Design review of a nanobody against ZapA

Target, cell division protein ZapA from unclassified Candidatus Dependentiae (possibly a single domain of it): MISEKQILKVSIFGKDYSIATDENQEHILKAAKLLDDLLKVIANGSSTVDHKIVVLAALQMATDLVKQKNFNDILEVKVNELVKLIDDSLIVC

Starting nanobody: QVQLVESGGGLVQAGGSLRLSCAASGFISLIYVMAWYRQAPGKEREWVAAILVSIGFTKYADSVKGRFTISRDNAKNTVYLQMNSLKPEDTAVYYCYVLDYNGYWGQGTQVTVSA

Backbone model:
């Protein structure tokens, strides 16, 4: 199977961006949609958004990423505990 | 199941105050934006205020700046709209909007401001 770079076009707040990538594009498209939706709500329907609003939107999403990382770390510990319980339950009777 | 429950609407005289609440439940992902919109009879729904939930940044329509304050309680997934110095022009159905990965609308609460 040959992986070739493709041009992915995303639209964010009325502006188009082209990204050359050979990775799975699904996450990029979903993230672009989310950012587009967020900017449309906070920018009050304006055709443009100032630099400050874009930076604050990025900070919001970076903050959420930090929170998700912390949650994932806690979840990983709980999953390992469940795997051990399952492994202990598989002891031959 | 996602649910938005608005409350706090009612009838008030011009110059008065009301506090709207919108409690969001059933969300399994992070909520990114909470906002208030309003729609007066015969007019299009208009944006009133929004808050970026995790960092607390707020923005207001020019028509309500200095009179309305949006806030949230992240532990309760609840957004508030404190409305002071109300005018007859503020009469509308007020809708809560919540964005997680999808946008969700509340059923609306009526605010009526008499002269």
């Amino acid at each position: 199977m040959i992986s070739e770079k493709q041009i992915l076009k995303v639209s964010i707040f009325g502006k188009d961006y082209s990204i050359a990538t050979d990775e799975n594009q699904e996450h990029i498209l979903k993230a672009a949609k989310l950012l587009d939706d967020l900017l449309k709500v906070i920018a009050n329907g304006s055709s443009t958004v100032d630099h400050k609003i874009v930076v604050l939107a990025a900070l919001q999403m970076a903050t959420d990423l930090v929170k998700q990382k912390n949650f994932n770390d806690i979840l990983e510990v709980k999953v390992n505990e469940l795997v051990k319980l399952i492994d202990d339950s598989l002891i031959v009777c | 199941q996602v649910q938005l429950v608005e409350s706090g609407g009612g009838l008030v005289q011009a110059g008065g105050s009301l506090r709207l609440s919108c409690a969001a439940s059933g969300f399994i992902s992070l909520i990114y934006v909470m906002a208030w919109y309003r729609q007066a009879p015969g007019k299009e729904r208009e944006w009133v205020a929004a808050i970026l939930v995790s960092i607390g940044f707020t923005k207001y329509a020019d028509s309500v700046k200095g009179r309305f304050t949006i806030s949230r309680d992240n532990a309760k997934n609840t957004v508030y709209l404190q409305m002071n110095s109300l005018k007859p022009e503020d009469t509308a159905v007020y809708y809560c909007y919540v964005l997680d990965y999808n946008g969700y609308w509340g059923q609306g609460t009526q605010v009526t401001v008499s002269a």

The site is a mostly helical surface of ZapA. Its hydrophobic part includes Leu34, Leu38, Leu39, Val41, Ile42, Ile53, Leu56, Ala57 and Leu59, and its polar part includes Asp37, Gln60, Thr63, Asp64 and Lys67. The starting binder meets it with all three CDR loops and framework residue Trp47. Numbering runs sequentially along each chain and follows no antibody scheme. Every structure and outcome described here is computed, and none is measured.

Round 1. Ile55Gln is worth a look, because it is predicted to impair binding severely. The binder's Ile55, in CDR2, lies against target Leu56, Leu59, Gln60 and Thr63 and has a backbone hydrogen bond with Gln60. The mutant cannot be placed reliably on ZapA. A polar amide is probably a poor partner for the two leucines. The starting design remains the incumbent.

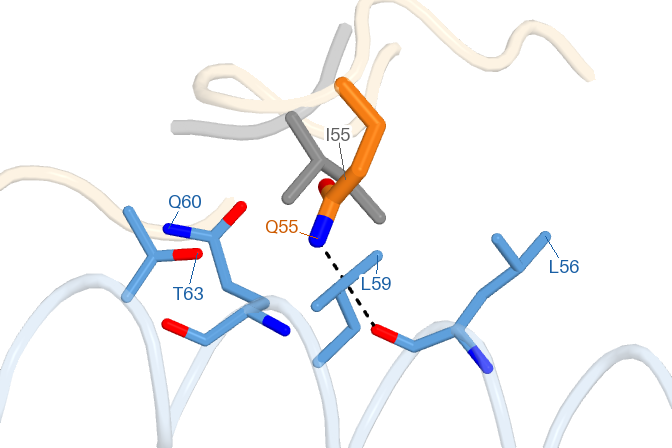
Ile55Gln, with the old side chain in gray, the new one in orange, and target Leu56, Leu59, Gln60 and Thr63 in blue. These views use one predicted model apiece and draw its polar contacts as dashes; the text counts only contacts that most of the models share.

Round 2. Owing to Leu30Lys, Ser54Thr and Phe57Val, the modelled complex weakens. In CDR1, Lys30 replaces packing against target Asp64 with a salt bridge, and in CDR2, Thr54 extends its contacts to target Lys67. Val57, however, gives up the phenyl ring's hold on target Ile42, Ile53 and Leu56, and binder Val33 and Leu52 lose target Leu38. The lost hydrophobic packing plausibly outweighs the polar gains. Nothing is kept.

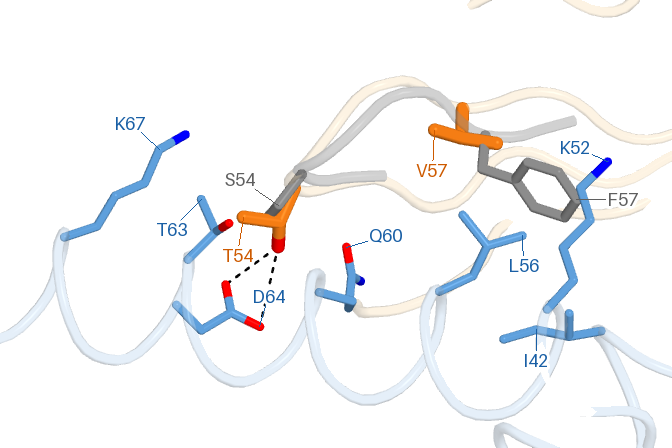
Ser54Thr and Phe57Val, with target Ile42, Leu56, Gln60, Thr63, Asp64 and Lys67.

Round 3. As far as predicted binding goes, Tyr32Lys is beneficial. This CDR1 position retains its contact with target Leu34 and its backbone hydrogen bond with Gln60, but stops packing against Asp64. Binder Leu30 gains contact with target Lys67. A positive charge near Asp64 may help, although no salt bridge appears here and the contacts do not clearly explain the gain. The mutant becomes the incumbent.

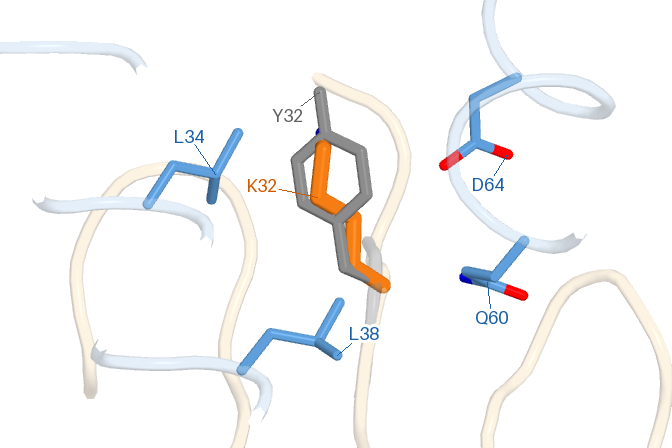
Tyr32Lys, with target Leu34, Leu38, Gln60 and Asp64.

Round 4. The binder is modified through Leu52Trp, Ser54His and Gly103Gln, and its predicted affinity rises. In CDR2, Trp52 keeps the leucine's contacts with target Leu38, Ile42, Leu56 and Gln60, adds Leu39 and Ala57, and hydrogen-bonds to the Leu38 backbone. The indole seems to fill this hydrophobic patch more completely while supplying a donor. His54 preserves the serine's hydrogen bonds with target Gln60 and Asp64 and adds one to Lys67. Gln103, in CDR3, only grazes target Lys33 and Asp37. Binder Lys32 now forms a salt bridge with target Asp64, while Leu30, Lys59 and Leu99 on the binder shed some packing. The credit cannot be divided, and all three mutations enter the incumbent.

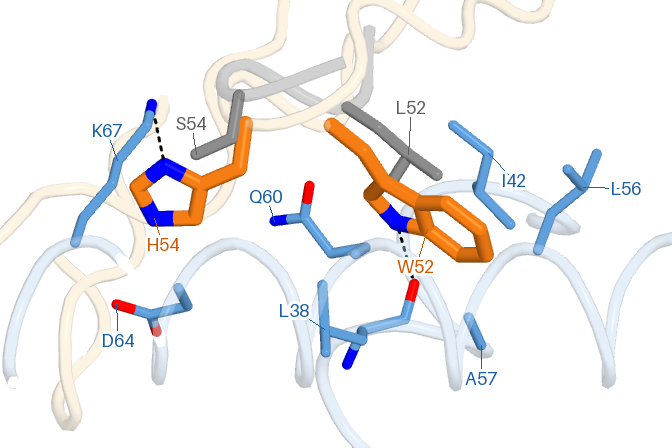
Leu52Trp and Ser54His, with target Leu38, Ile42, Leu56, Ala57, Gln60, Asp64 and Lys67.

Round 5. Thr58Ala, Lys59Arg and Asn102Gly merit a look, because together they are expected to impair binding. Binder positions 58 and 102 have no stable contact with ZapA before or after, and Arg59 rests against target Ile42 as the lysine does. The contacts leave the decline unexplained, though altered loop shape or flexibility is a possibility. The incumbent stands.

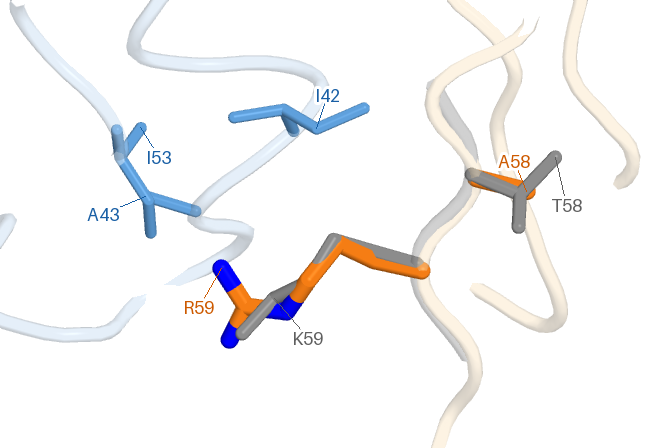
Lys59Arg and Thr58Ala, with target Ile42, Ala43 and Ile53.

Round 6. Owing to Leu30Ser, Lys32Ile and His54Ser, the predicted complex weakens greatly. Ile32 still meets target Leu34 but cannot form the salt bridge with Asp64. Ser54 lacks the histidine's hydrogen bond to target Lys67, and Ser30 loses the leucine's packing on that same residue. Binder Trp52 also loses target Leu39 and its bond to the Leu38 backbone. Thinning the polar network around Asp64 and Lys67 may therefore loosen the hydrophobic packing too. The set is dropped.

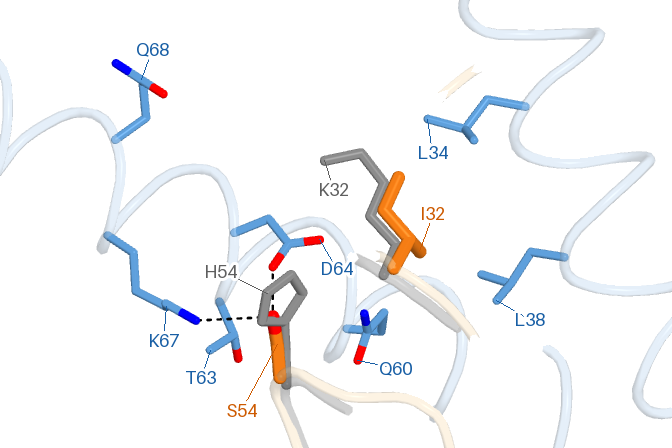
His54Ser and Lys32Ile, with target Leu34, Gln60, Thr63, Asp64 and Lys67.

Round 7. For computed binding, Leu30Ala, Ile51Val and Phe57Trp are strongly detrimental. In the incumbent, Leu30 touches target Lys67, Ile51 has no lasting contact, and Phe57 covers target Ile42, Ile53 and Leu56. The mutant yields no trustworthy complex, so its contacts are unknown. Tryptophan may be too bulky at position 57, but the other mutations could contribute. None is carried forward.

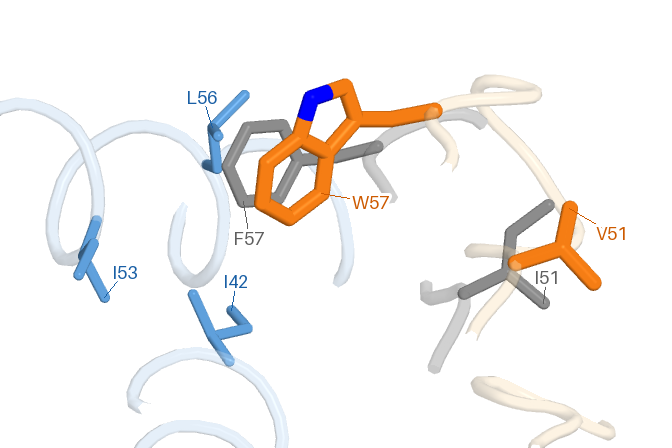
Phe57Trp and Ile51Val, with target Ile42, Ile53 and Leu56.

Round 8. Val53Tyr, Ile55Leu and Leu99Tyr modify the binder, and its expected affinity falls steeply. Before mutation, Val53 just brushes target Gln60, Ile55 sits on Leu56, Leu59 and Gln60, and Leu99 in CDR3 meets Asp37. Afterward, no dependable binding arrangement emerges. Two added aromatic rings and different branching at position 55 could spoil the fit, even with the hydrophobic character largely preserved. The incumbent is unchanged.

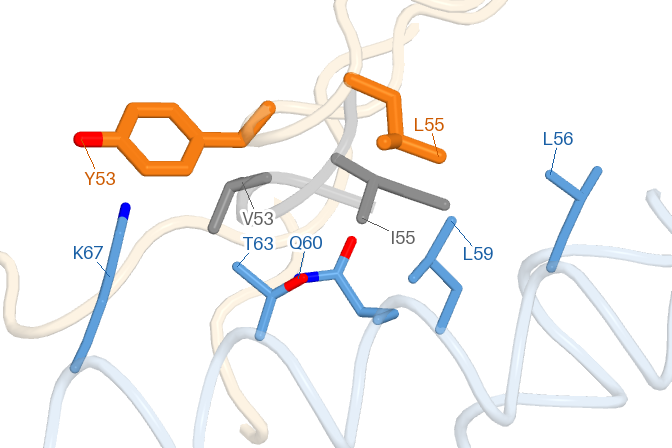
Ile55Leu and Val53Tyr, with target Leu56, Leu59, Gln60, Thr63 and Lys67.

Round 9. Lys32Ser, Ile55Leu and Phe57Tyr deserve a look, because they sharply impair modelled binding. The mutant's position on ZapA is uncertain. Serine cannot reproduce the salt bridge from Lys32 to target Asp64, and the other two mutations reshape side chains that both rest on target Leu56. Disturbing the charged and hydrophobic contacts together may be too much. All three are discarded.

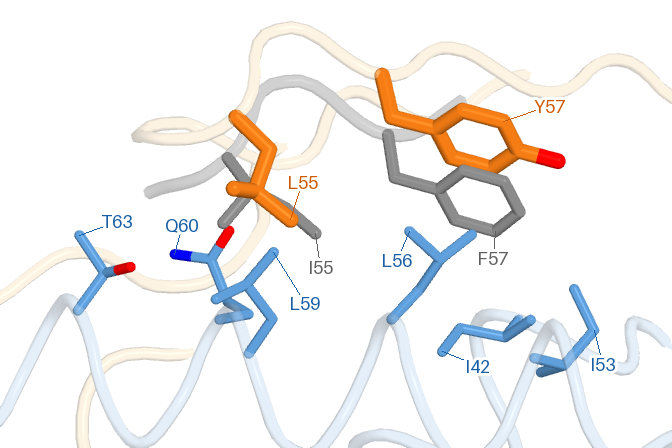
Ile55Leu and Phe57Tyr, with target Ile42, Ile53, Leu56, Leu59 and Gln60.

Round 10. With Phe57Tyr, Lys59Arg and Tyr101Ile, the computed complex weakens. Tyr57 retains target Ile42, Ile53 and Leu56, and Arg59 retains Ile42. The visible loss is in CDR3, where Ile101 hardly reaches the target Leu34 that the tyrosine leans on. That loss may matter, as may a hydroxyl at position 57 among aliphatic side chains. Lys59Arg, shared with round 5, is also a suspect. The incumbent stays.

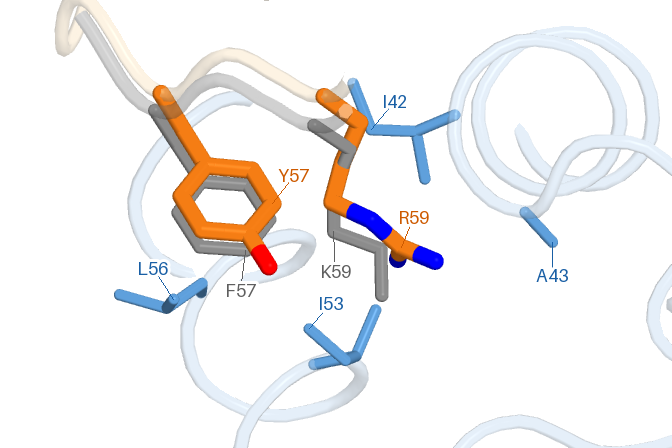
Phe57Tyr and Lys59Arg, with target Ile42, Ala43, Ile53 and Leu56.

Round 11. As far as predicted binding goes, Val33Thr, Phe57Met and Lys59Val are highly detrimental. Thr33, in CDR1, keeps target Val41 but loses Leu38. Met57 keeps target Ile42 and Leu56 but loses Ile53, while Val59 still touches Ile42. Elsewhere, binder Trp52 loses target Leu39 and binder Leu30 loses Lys67, although Gln103 gains a hydrogen bond to target Asp37. Flexible methionine may cover the patch less well than a flat ring, but its effect is not isolated. Nothing is kept.

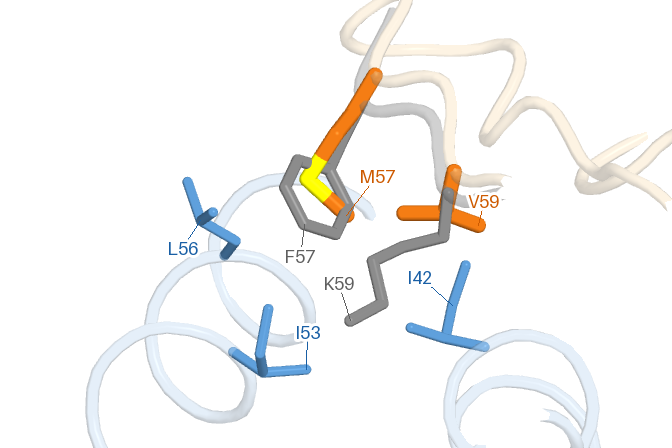
Phe57Met and Lys59Val, with target Ile42, Ile53 and Leu56.

Round 12. The binder is altered through Lys32Tyr, Trp52Val and Val53His, and its predicted affinity drops sharply. No reliable complex is obtained. Tyrosine removes the charge that pairs with target Asp64, and valine is probably too small to span the surface from target Leu38 to Gln60 as tryptophan does. His53 replaces a residue with only marginal contact, so its part is unclear. The incumbent holds.

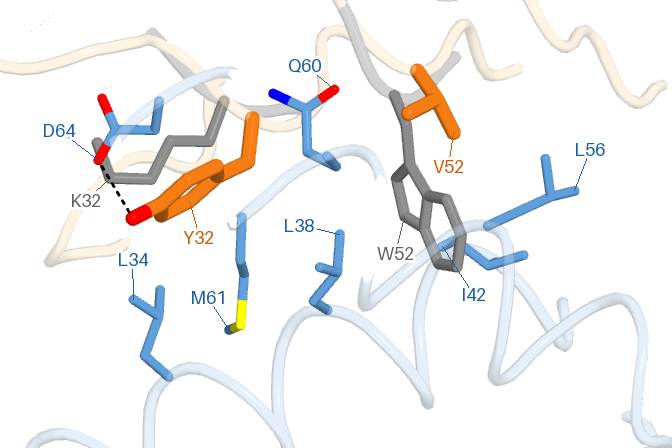
Trp52Val and Lys32Tyr, with target Leu34, Leu38, Ile42, Leu56, Gln60 and Asp64.

Round 13. Leu30Lys, Trp52Lys and Gln103Leu are worth examining, because they are predicted to impair binding heavily. The mutant finds no convincing placement. In the incumbent's arrangement, Lys52 would put a charge among target Leu38, Leu39, Ile42 and Leu56, which is likely to be costly. Lys30 would sit near the like-charged target Lys67, while position 103 has little contact to lose. The set is rejected.

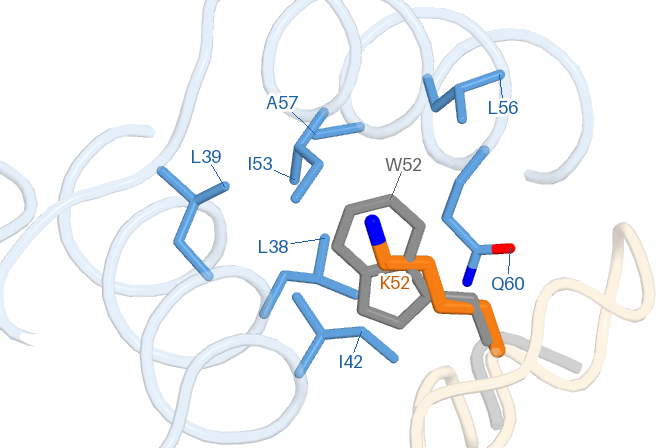
Trp52Lys, laid onto the incumbent's pose, with target Leu38, Leu39, Ile42, Leu56, Ala57 and Gln60.

Round 14. Owing to Ala35Pro, the modelled complex weakens drastically. Binder Ala35, at the end of CDR1, only skims target Val41, yet the mutant cannot be positioned with confidence. So slight a contact hardly explains the result. Proline restricts the backbone and removes its amide hydrogen, so it may distort the strand supporting the binding surface. Alanine stays.

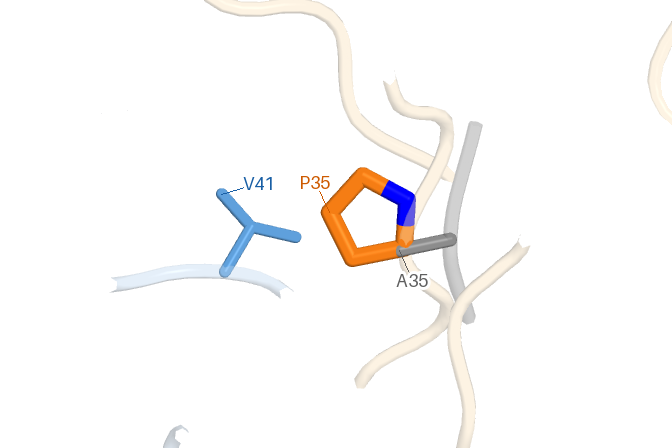
Ala35Pro, laid onto the incumbent's pose, with target Val41.

Round 15. In terms of expected binding, Val53Thr is detrimental. Both side chains make only glancing contact with target Gln60, and the neighbouring binder His54 even gains packing against target Lys67. The contacts do not account for the decline. Valine may support the shape of CDR2 better than its polar counterpart, and it is retained.

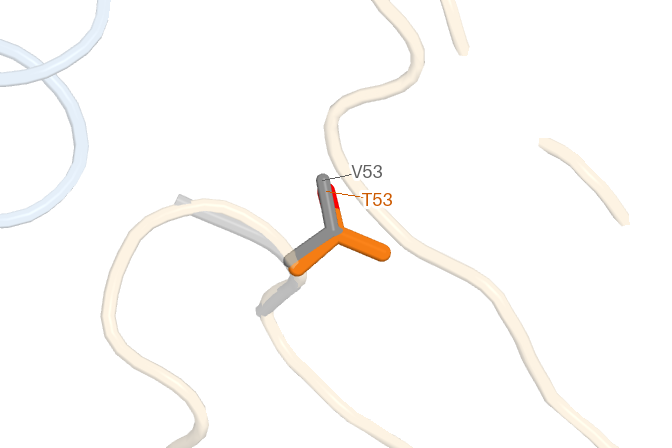
Val53Thr, with no target residue close enough to be drawn.

Round 16. The binder is modified through Ser29Tyr, Leu30Ser and Val33Ala, all in CDR1, and its computed affinity rises. Position 29 has no stable target contact with either residue. Ser30 exchanges the leucine's packing on target Lys67 for a hydrogen bond to Asp64. Ala33 largely withdraws from target Leu38 and Val41, while binder Leu99 regains Leu38. The smaller side chains may let the loops settle more favorably. Leu30Ser makes no such bond in round 6, so its value probably depends on its neighbours. All three mutations are kept.

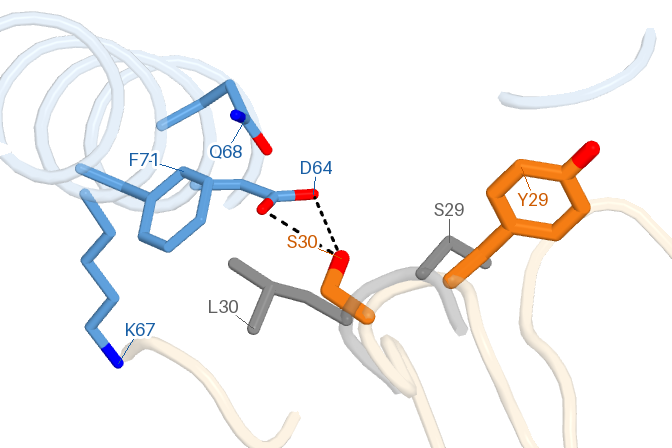
Leu30Ser and Ser29Tyr, with target Asp64, Lys67, Gln68 and Phe71.

The round 16 design is the best overall and is predicted to bind far better than the start, with a confidently modelled interface. It carries Ser29Tyr, Leu30Ser, Tyr32Lys, Val33Ala, Leu52Trp, Ser54His and Gly103Gln.

Final nanobody: QVQLVESGGGLVQAGGSLRLSCAASGFIYSIKAMAWYRQAPGKEREWVAAIWVHIGFTKYADSVKGRFTISRDNAKNTVYLQMNSLKPEDTAVYYCYVLDYNQYWGQGTQVTVSA

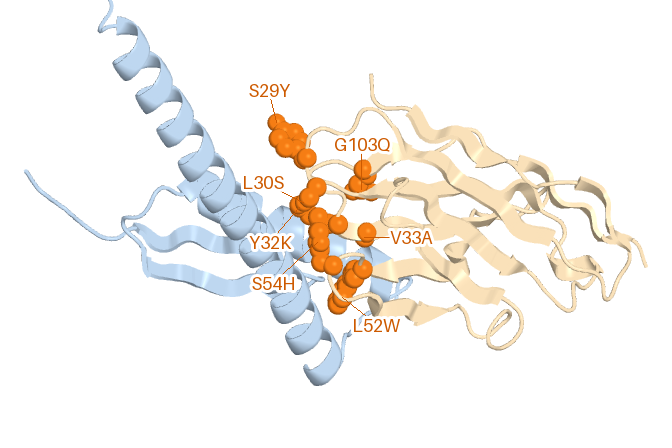
The whole final complex, with the target in pale blue, the binder in pale orange, and side chains that differ from the start as orange spheres.

The predictions favor a hydrophobic CDR2 around target Leu56. Binder Trp52 supplies a broad ring and a hydrogen bond to the target backbone, Ile55 covers target Leu59, and Phe57 covers target Ile42 and Ile53. Every replacement of these three belongs to a poorer design, though only Ile55Gln is tested alone. Around them, binder Trp47, Ala50 and Tyr97 engage target Val41, and binder Leu99 and Tyr101 cover target Leu38 and Leu34, respectively.

On the polar side, the predictions favor a positive charge and hydrogen-bonding groups facing target Asp64, supplied by binder Lys32, Ser30 and His54. His54 also bonds to target Lys67, and Gln103 to target Asp37, while binder positions 32, 54 and 55 maintain backbone hydrogen bonds with target Gln60. The models argue against a polar residue at binder position 53 or 55 and proline at 35. On the evidence of combined mutations, they also argue against a small or charged residue at 52, replacing Phe57, and removing the charge at 32.